Interviewer: The starting design is an 82-residue minibinder against a beta/gamma crystallin 'Greek key' domain-containing protein from Lindgomycetaceae.

The target sequence, possibly one domain of that protein, is: MKSFIAILPFLGIALAETQAQVHMFACQEKMFTGICTNIAVNSNACYELSKLGTEWIRAISSASPDQGAVCTLYNEEGCTGTKLKIAACGINDLKDLDFDKTAVSFKCK

The binder starts as: QNEFFRAKKEDDHYYIKGKFGDYSYYIEIKSDDVDRRRRIMMILFQFLEHAEEMSEEEFEEELEEIKEELKGEAYFIIKRIN

Predicted starting complex, target first:
Amino acid sequence: MKSFIAILPFLGIALAETQAQVHMFACQEKMFTGICTNIAVNSNACYELSKLGTEWIRAISSASPDQGAVCTLYNEEGCTGTKLKIAACGINDLKDLDFDKTAVSFKCK
Amino acid sequence: QNEFFRAKKEDDHYYIKGKFGDYSYYIEIKSDDVDRRRRIMMILFQFLEHAEEMSEEEFEEELEEIKEELKGEAYFIIKRIN
């Protein structure tokens, strides 16, 4: 009875959702060289790489999500089209997965 | 939020330079671990994000703590752009 009552308030009340941020570290050349940035994105939110500038569209050659995170790269806007899922430890050279300079959008969780 | 930097690799060393707010930085990192290099960069950015709120004594004290924590792994040059 007591545990069920305590659970009910949490289940029935929409708690203010904190949008956890995840980072994806990305570079325009392999081996994490060239022009780089650490991209902050809300968990499960689609990020358009054009927000960094047009030079980031189809430009990423190496990328690594935060430890414990998973990111999905997409070859079209709005997180659509062909996709590649990458996890922590990252990808030194996206050519190894046929996704070099391909990403247009991504999301992480 | 999205700070850009340039990175070069030579052997097992990364040479990184960039700007963060009113500061420029140069970092040498000896690590083949991308997660470790990212963590080192985030430590620096977190420090610089709050640097303008610090007194000169606080700035030097915290910077020295960061340098000691990363001794043997990273080398930093930080300059204020004025």

How does it sit?

Designer: Its first strand pairs with a target strand, with backbone hydrogen bonds from binder E3, F5 and A7 to target T37, C36 and G34. Binder F4 rests against target I35, T37, L52 and W56. From the binder's first helix, V34 meets target F25, F32 and S64, while R38 forms a salt bridge with target D66. All structures and binding outcomes here are computational estimates, and none has been measured.

Interviewer: With that as the baseline, what does R6->M + K9->R do in the first trial?

Designer: The predicted effect is strongly negative. In the first strand, M6 trades the arginine's packing against target I35 for a backbone hydrogen bond to target G34. R9 loses the lysine's contact with target M31. Binder E3 also gives up its bond to target T37 and approaches target E55, where like charges may repel.

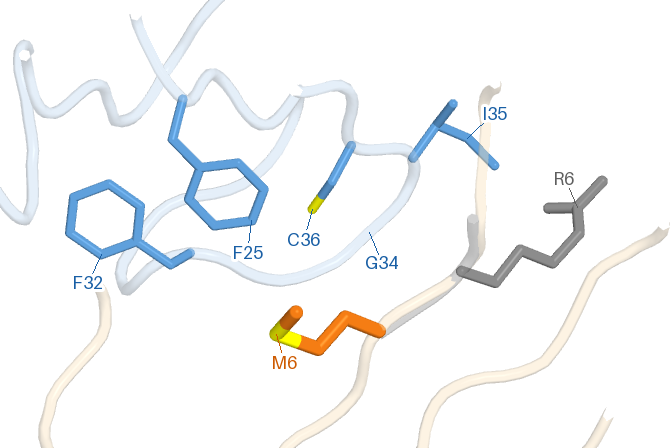
R6->M beside target G34, I35 and C36, with the old side chain gray, the new one orange and target residues blue. The close-ups each come from a single predicted structure, whose polar contacts are dashed; a bond that most other predictions lack is treated as absent in the text.

Interviewer: What about K8->T + Y14->F?

Designer: This pair has a large negative predicted effect. Binder Y14, in the second strand, hydrogen-bonds to the backbone of target M31. Phenylalanine lacks the hydroxyl and lies against target T33 instead, while T8 loses a faint contact with that residue. The binder shifts, and either replacement could be responsible.

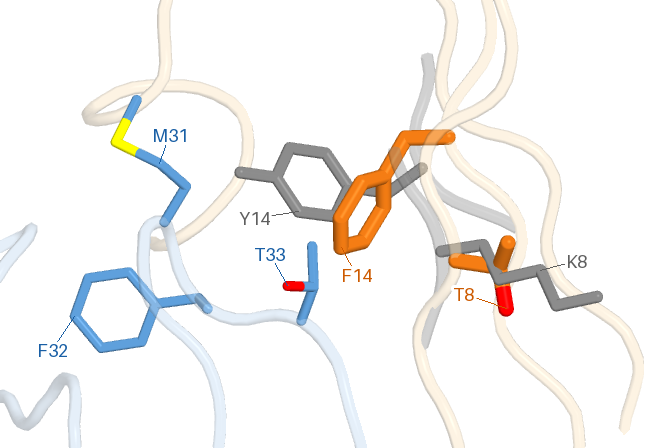
K8->T + Y14->F near target M31, F32 and T33.

Interviewer: And Y14->R + R38->A?

Designer: Strongly negative in the prediction, with no reliable placement of the binder. Alanine cannot reproduce the arginine's salt bridge to target D66 or its bond to the backbone of target P65. Removing the tyrosine too may leave two parts of the interface unsupported.

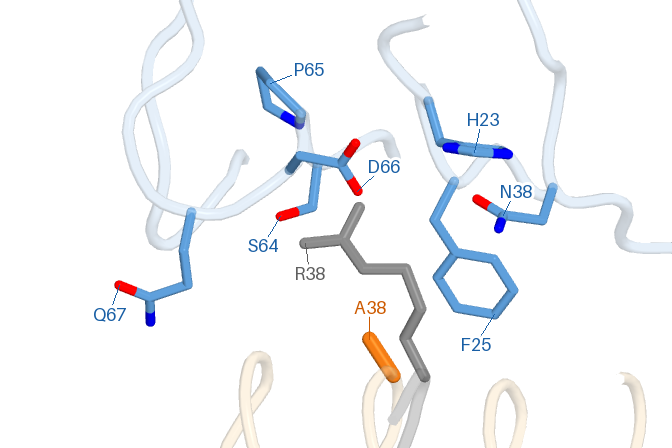
R38->A laid onto the baseline pose, near target F25, P65 and D66.

Interviewer: How does F4->Y + F5->E + R38->N fare?

Designer: The predicted effect is again very negative, and the binding arrangement is uncertain. The replacements add a hydroxyl near target L52 and W56, put a charge where binder F5 covers target F25 and C36, and shorten the side chain reaching target D66. Any of these could be costly.

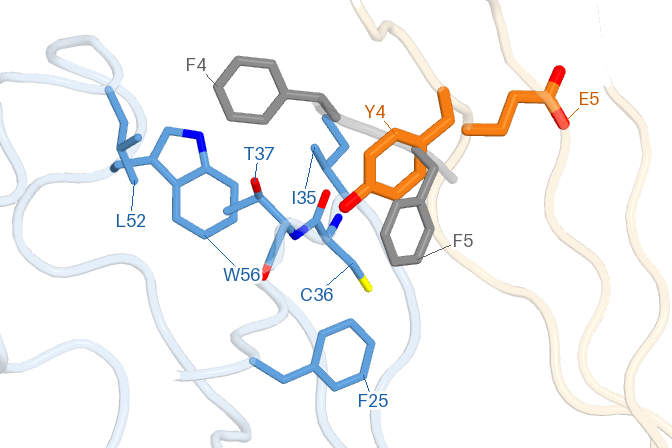
F4->Y + F5->E laid onto the baseline pose, near target F25, C36, L52 and W56.

Interviewer: What comes of Y14->H + D35->H?

Designer: A negative predicted effect. On the first helix, H35 gains packing against target Q67 and a bond to the backbone of target A88. H14, however, only grazes target M31, F32 and T33, and loses the tyrosine's hydrogen bond. That loss may outweigh the gain.

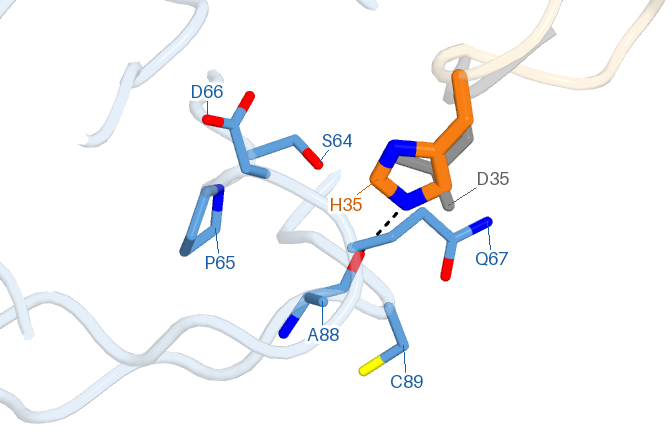
D35->H beside target Q67 and A88.

Interviewer: And E3->I + D35->L?

Designer: The predicted effect is positive, and both replacements enter the baseline. I3 keeps the bond to target T37, which uses the binder's backbone and so needs no glutamate. L35 settles against target Q67, which the aspartate only brushed. Leucine may be easier to shield from water there, though its contribution cannot be separated from that of I3.

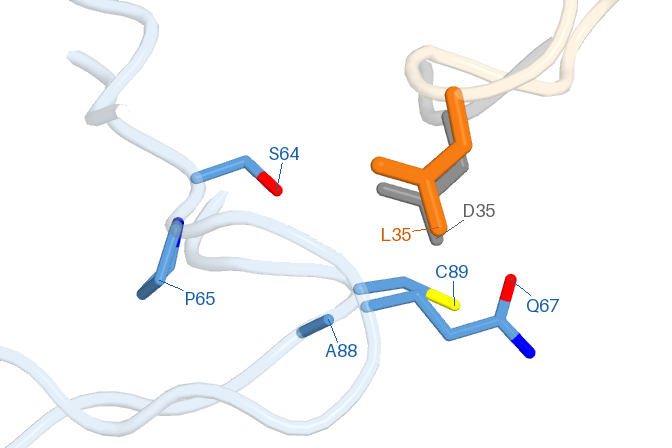
D35->L near target S64, P65 and Q67.

Interviewer: From there, what does R6->K + K8->R + M41->F do?

Designer: Its predicted effect is negative. K6 loses the arginine's packing against target I35 and just skims target G34. R8 remains marginal at target T33, and F41 meets target F25 as methionine did. Preserving charge and hydrophobic character does not guarantee the same fit.

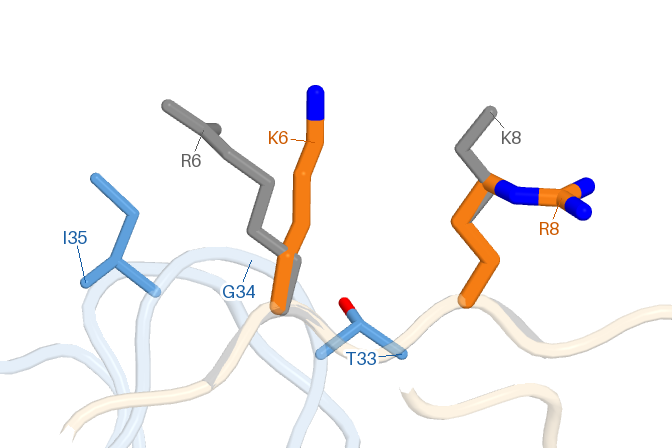
R6->K + K8->R along target T33, G34 and I35.

Interviewer: How about F4->L + R37->Q?

Designer: That comes out strongly negative in the prediction. L4 touches target I35 and W56 but loses the phenylalanine's contacts with target T37 and L52, suggesting that the ring spans this patch better. Q37 loses a light touch on target F32, and binder K9 and Y14 both let go of target M31.

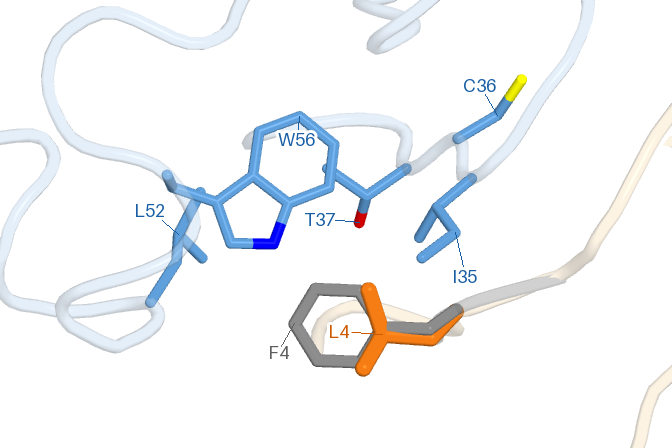
F4->L among target I35, T37, L52 and W56.

Interviewer: What happens with A7->V + M41->Q + M42->K?

Designer: The effect is predicted to be positive, so all three carry forward. V7 retains the backbone bond to target G34 and adds packing against target T33 and C36. Valine's branched side chain suits strands, which may help. Q41 and K42 make less contact than the methionines did, while binder R38 gains hydrogen bonds to target N38 and S64. The credit belongs to the combination.

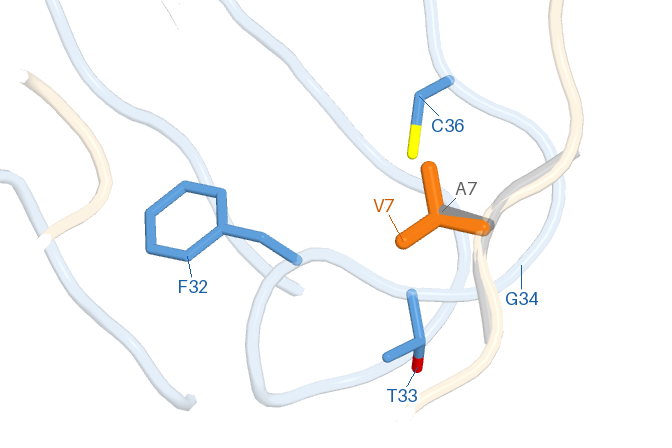
A7->V beside target T33, G34 and C36.

Interviewer: And L35->N + R38->M?

Designer: A large negative effect is predicted. M38 still lies against target F25, but cannot keep the arginine's hydrogen bonds or its salt bridge to target D66. N35 has no lasting contact, and binder V34 comes away from target F25 and S64.

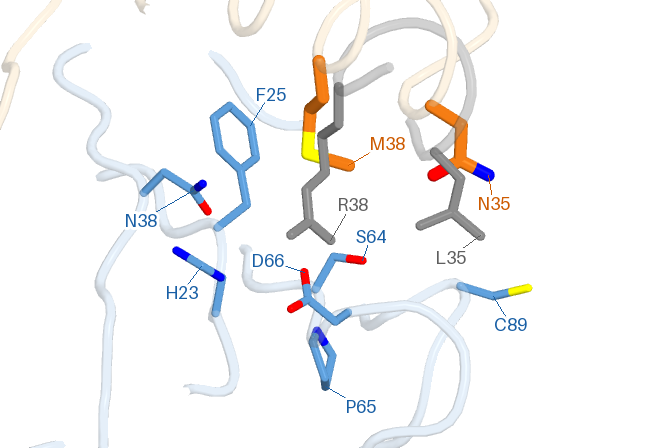
L35->N + R38->M near target F25, S64, P65 and D66.

Interviewer: What about R38->M + I81->K?

Designer: Here too the predicted effect is strongly negative. Binder position 81, in a loop, makes no stable target contact either way. The binder shifts, with M38 against target F25 and F32 and binder R37 bonding to the backbones of target M31 and F32. Those gains apparently fail to offset the lost polar network and reduced packing by binder V34.

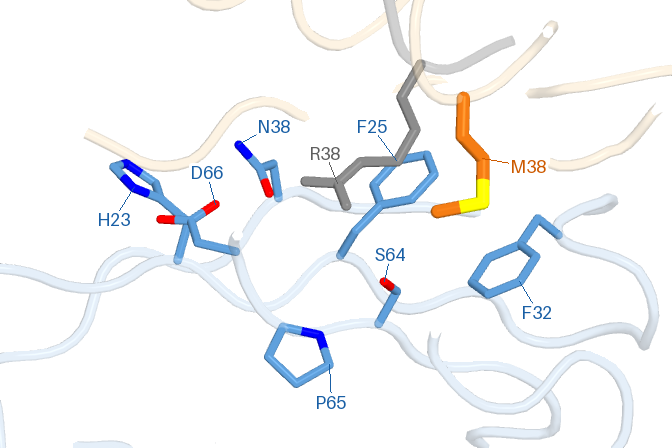
R38->M near target F25, F32 and D66.

Interviewer: And K17->E + R38->M?

Designer: Also very negative, by prediction. The charge reversal in the second strand lies outside the interface. M38 again exchanges the arginine's polar bonds for contact with target F25 and F32 in a shifted pose. The repeated pattern points to the shared replacement as the likely cost in this baseline.

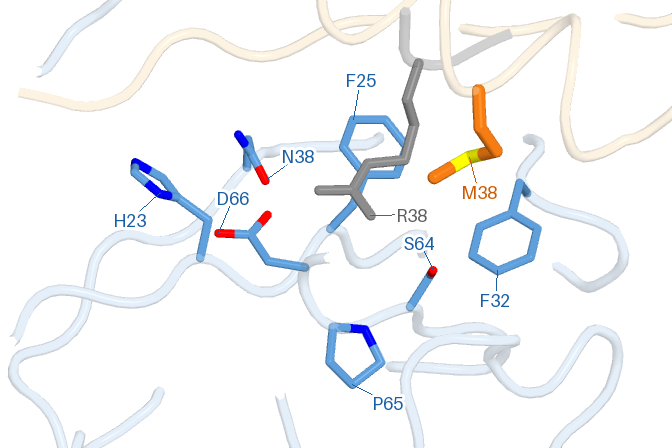
R38->M with target F25, F32, S64 and D66.

Interviewer: How does the R37->V + R38->E trial turn out?

Designer: Its predicted effect is heavily negative. E38 keeps contact with target F25 and a hydrogen bond to target S64, but an acid cannot form the salt bridge with target D66 and may repel it. V37 loses the arginine's faint contacts with target M31 and F32.

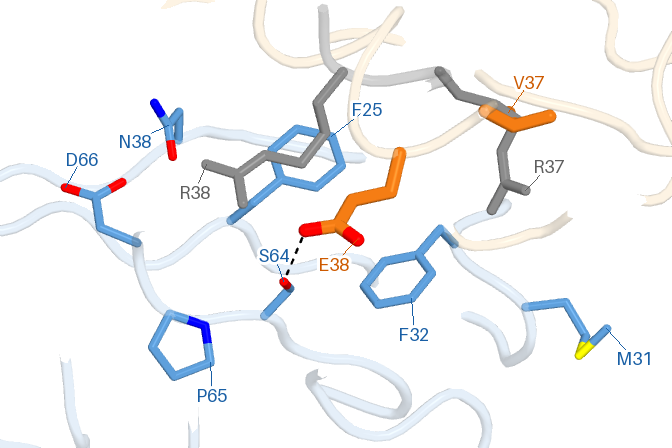
R37->V + R38->E near target F25, F32, S64 and D66.

Interviewer: What does V34->P + R38->M give?

Designer: A positive predicted effect, making this the new baseline. The binder shifts, and position 34 leaves target F25, F32 and S64 for target M31 and N92. M38 now covers the very residues that valine vacates. Binder L35 gains target F32, although binder F5 loses its packing against target F25 and C36. Proline restricts the backbone and often fits near the start of a helix, so it may seat the helix in a way that suits methionine. The value of M38 appears to depend on its neighbours.

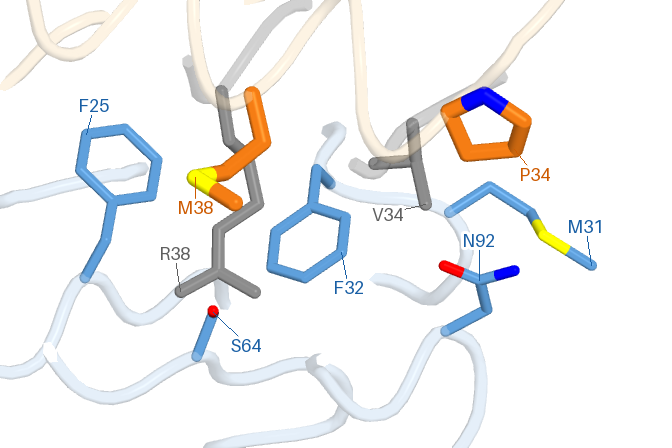
V34->P + R38->M, with the old binder laid onto the new pose, near target F25, M31, F32, S64 and N92.

Interviewer: And R6->K + I27->V + E62->R?

Designer: The prediction is strongly negative. K6 loses only a glancing contact with target I35. Binder positions 27, in the third strand, and 62, in the second helix, have no persistent target contact before or after. The contacts do not explain so large a drop.

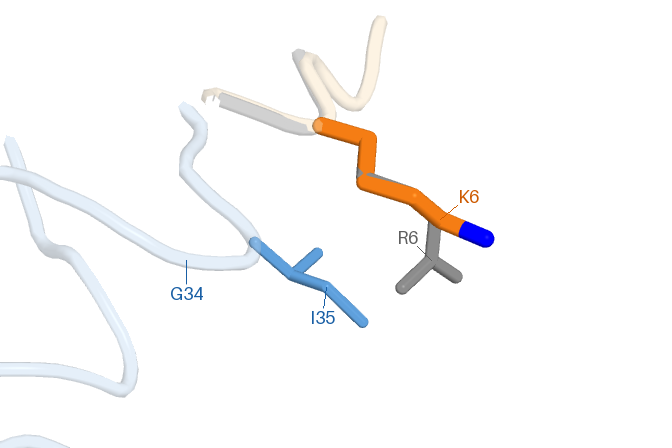
R6->K beside target G34 and I35.

Interviewer: What about R6->K + D11->G?

Designer: The predicted effect is about neutral, and the baseline stays. K6 brushes target G34 and I35 much as arginine does, and loop position 11 remains off the interface. Lysine seems tolerable here, which casts suspicion on the other replacements in the previous trial.

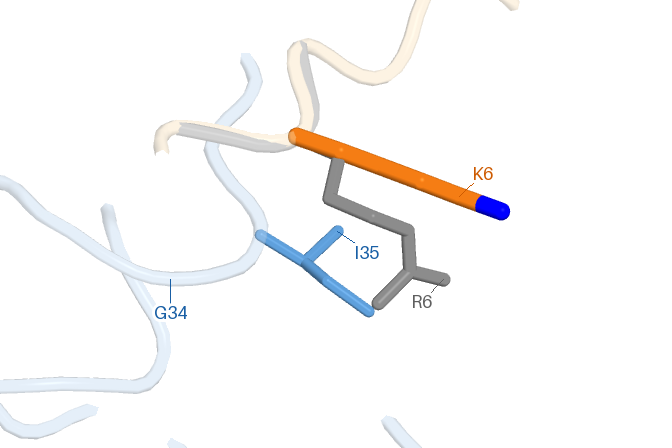
R6->K alongside target G34 and I35.

Interviewer: How does P34->D + L35->I + Q46->Y do?

Designer: It has a strongly negative predicted effect, and no dependable pose emerges. Aspartate puts a charge where proline meets target M31, isoleucine reshapes the side chain facing target F32 and G90, and tyrosine adds bulk near target N38. Which matters most is unresolved.

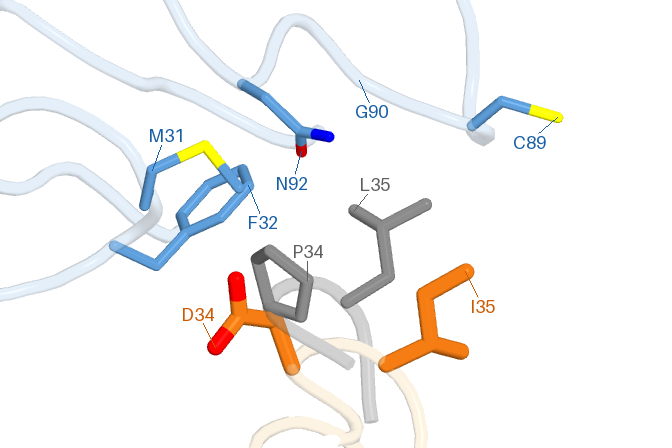
P34->D + L35->I near target M31, F32, G90 and N92.

Interviewer: And H13->S + Y25->V + L35->N?

Designer: The predicted effect is negative by a wide margin. L35 fits against target F32 and G90, whereas polar N35 only skims target F32, C89 and N92. Lost hydrophobic packing is a plausible cause. Binder strand positions 13 and 25 do not engage the target, but replacing them could disturb the fold.

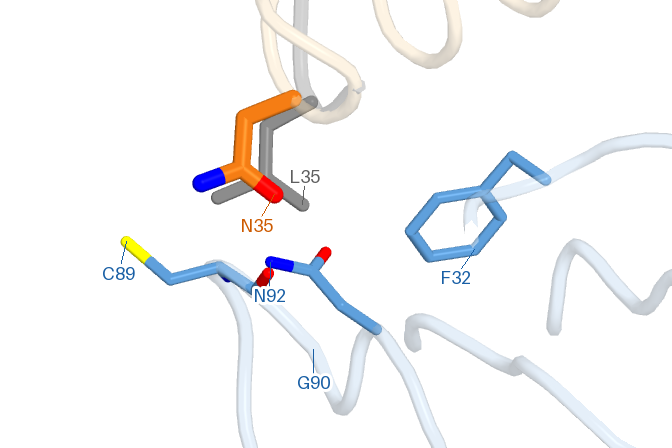
L35->N near target F32, C89, G90 and N92.

Interviewer: Which design is best overall?

Designer: The one carrying E3->I + A7->V + V34->P + D35->L + R38->M + M41->Q + M42->K. Relative to the start, the predicted effect is strongly positive, and its interface is modelled with confidence.

Its sequence is: QNIFFRVKKEDDHYYIKGKFGDYSYYIEIKSDDPLRRMRIQKILFQFLEHAEEMSEEEFEEELEEIKEELKGEAYFIIKRIN

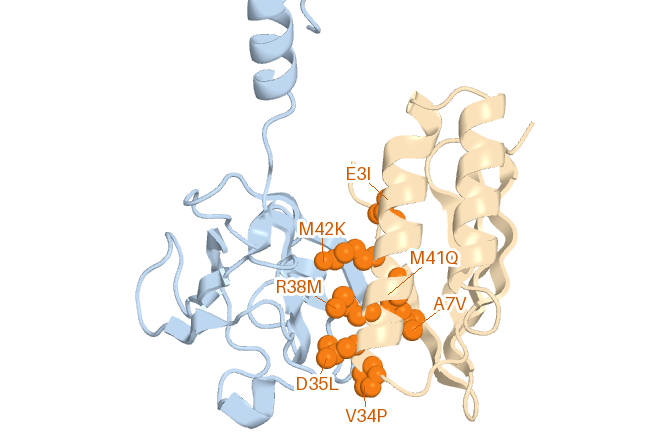
The whole final complex, with the target pale blue, the binder pale orange and side chains that differ from the start as orange spheres.

Interviewer: What does this target want from a binder?

Designer: The predictions favor a paired strand and a closely packed helix. Binder positions 3, 5 and 7 supply backbone bonds to target T37, C36 and G34. Around them, the preferred side chains are phenylalanine at 4 against target I35 and W56, and valine at 7 and tyrosine at 14 against target T33.

On the helix, they favor nonpolar P34, L35 and M38 over target M31, F32 and F25, bordered by polar groups. Binder R37 and Q41 bond to the backbones of target M31 and F32, and K42 supplies the salt bridge to target D66 that R38 originally makes. Binder F45 adds a ring against target T37 and N38.

The predictions disfavor combinations that shrink F4, replace Y14, put asparagine at 35 or place an acid at 5, 34 or 38, though none of these changes appears alone. They also favor choosing binder positions 34 and 38 together: arginine at 38 with valine at 34, or, better, methionine with proline.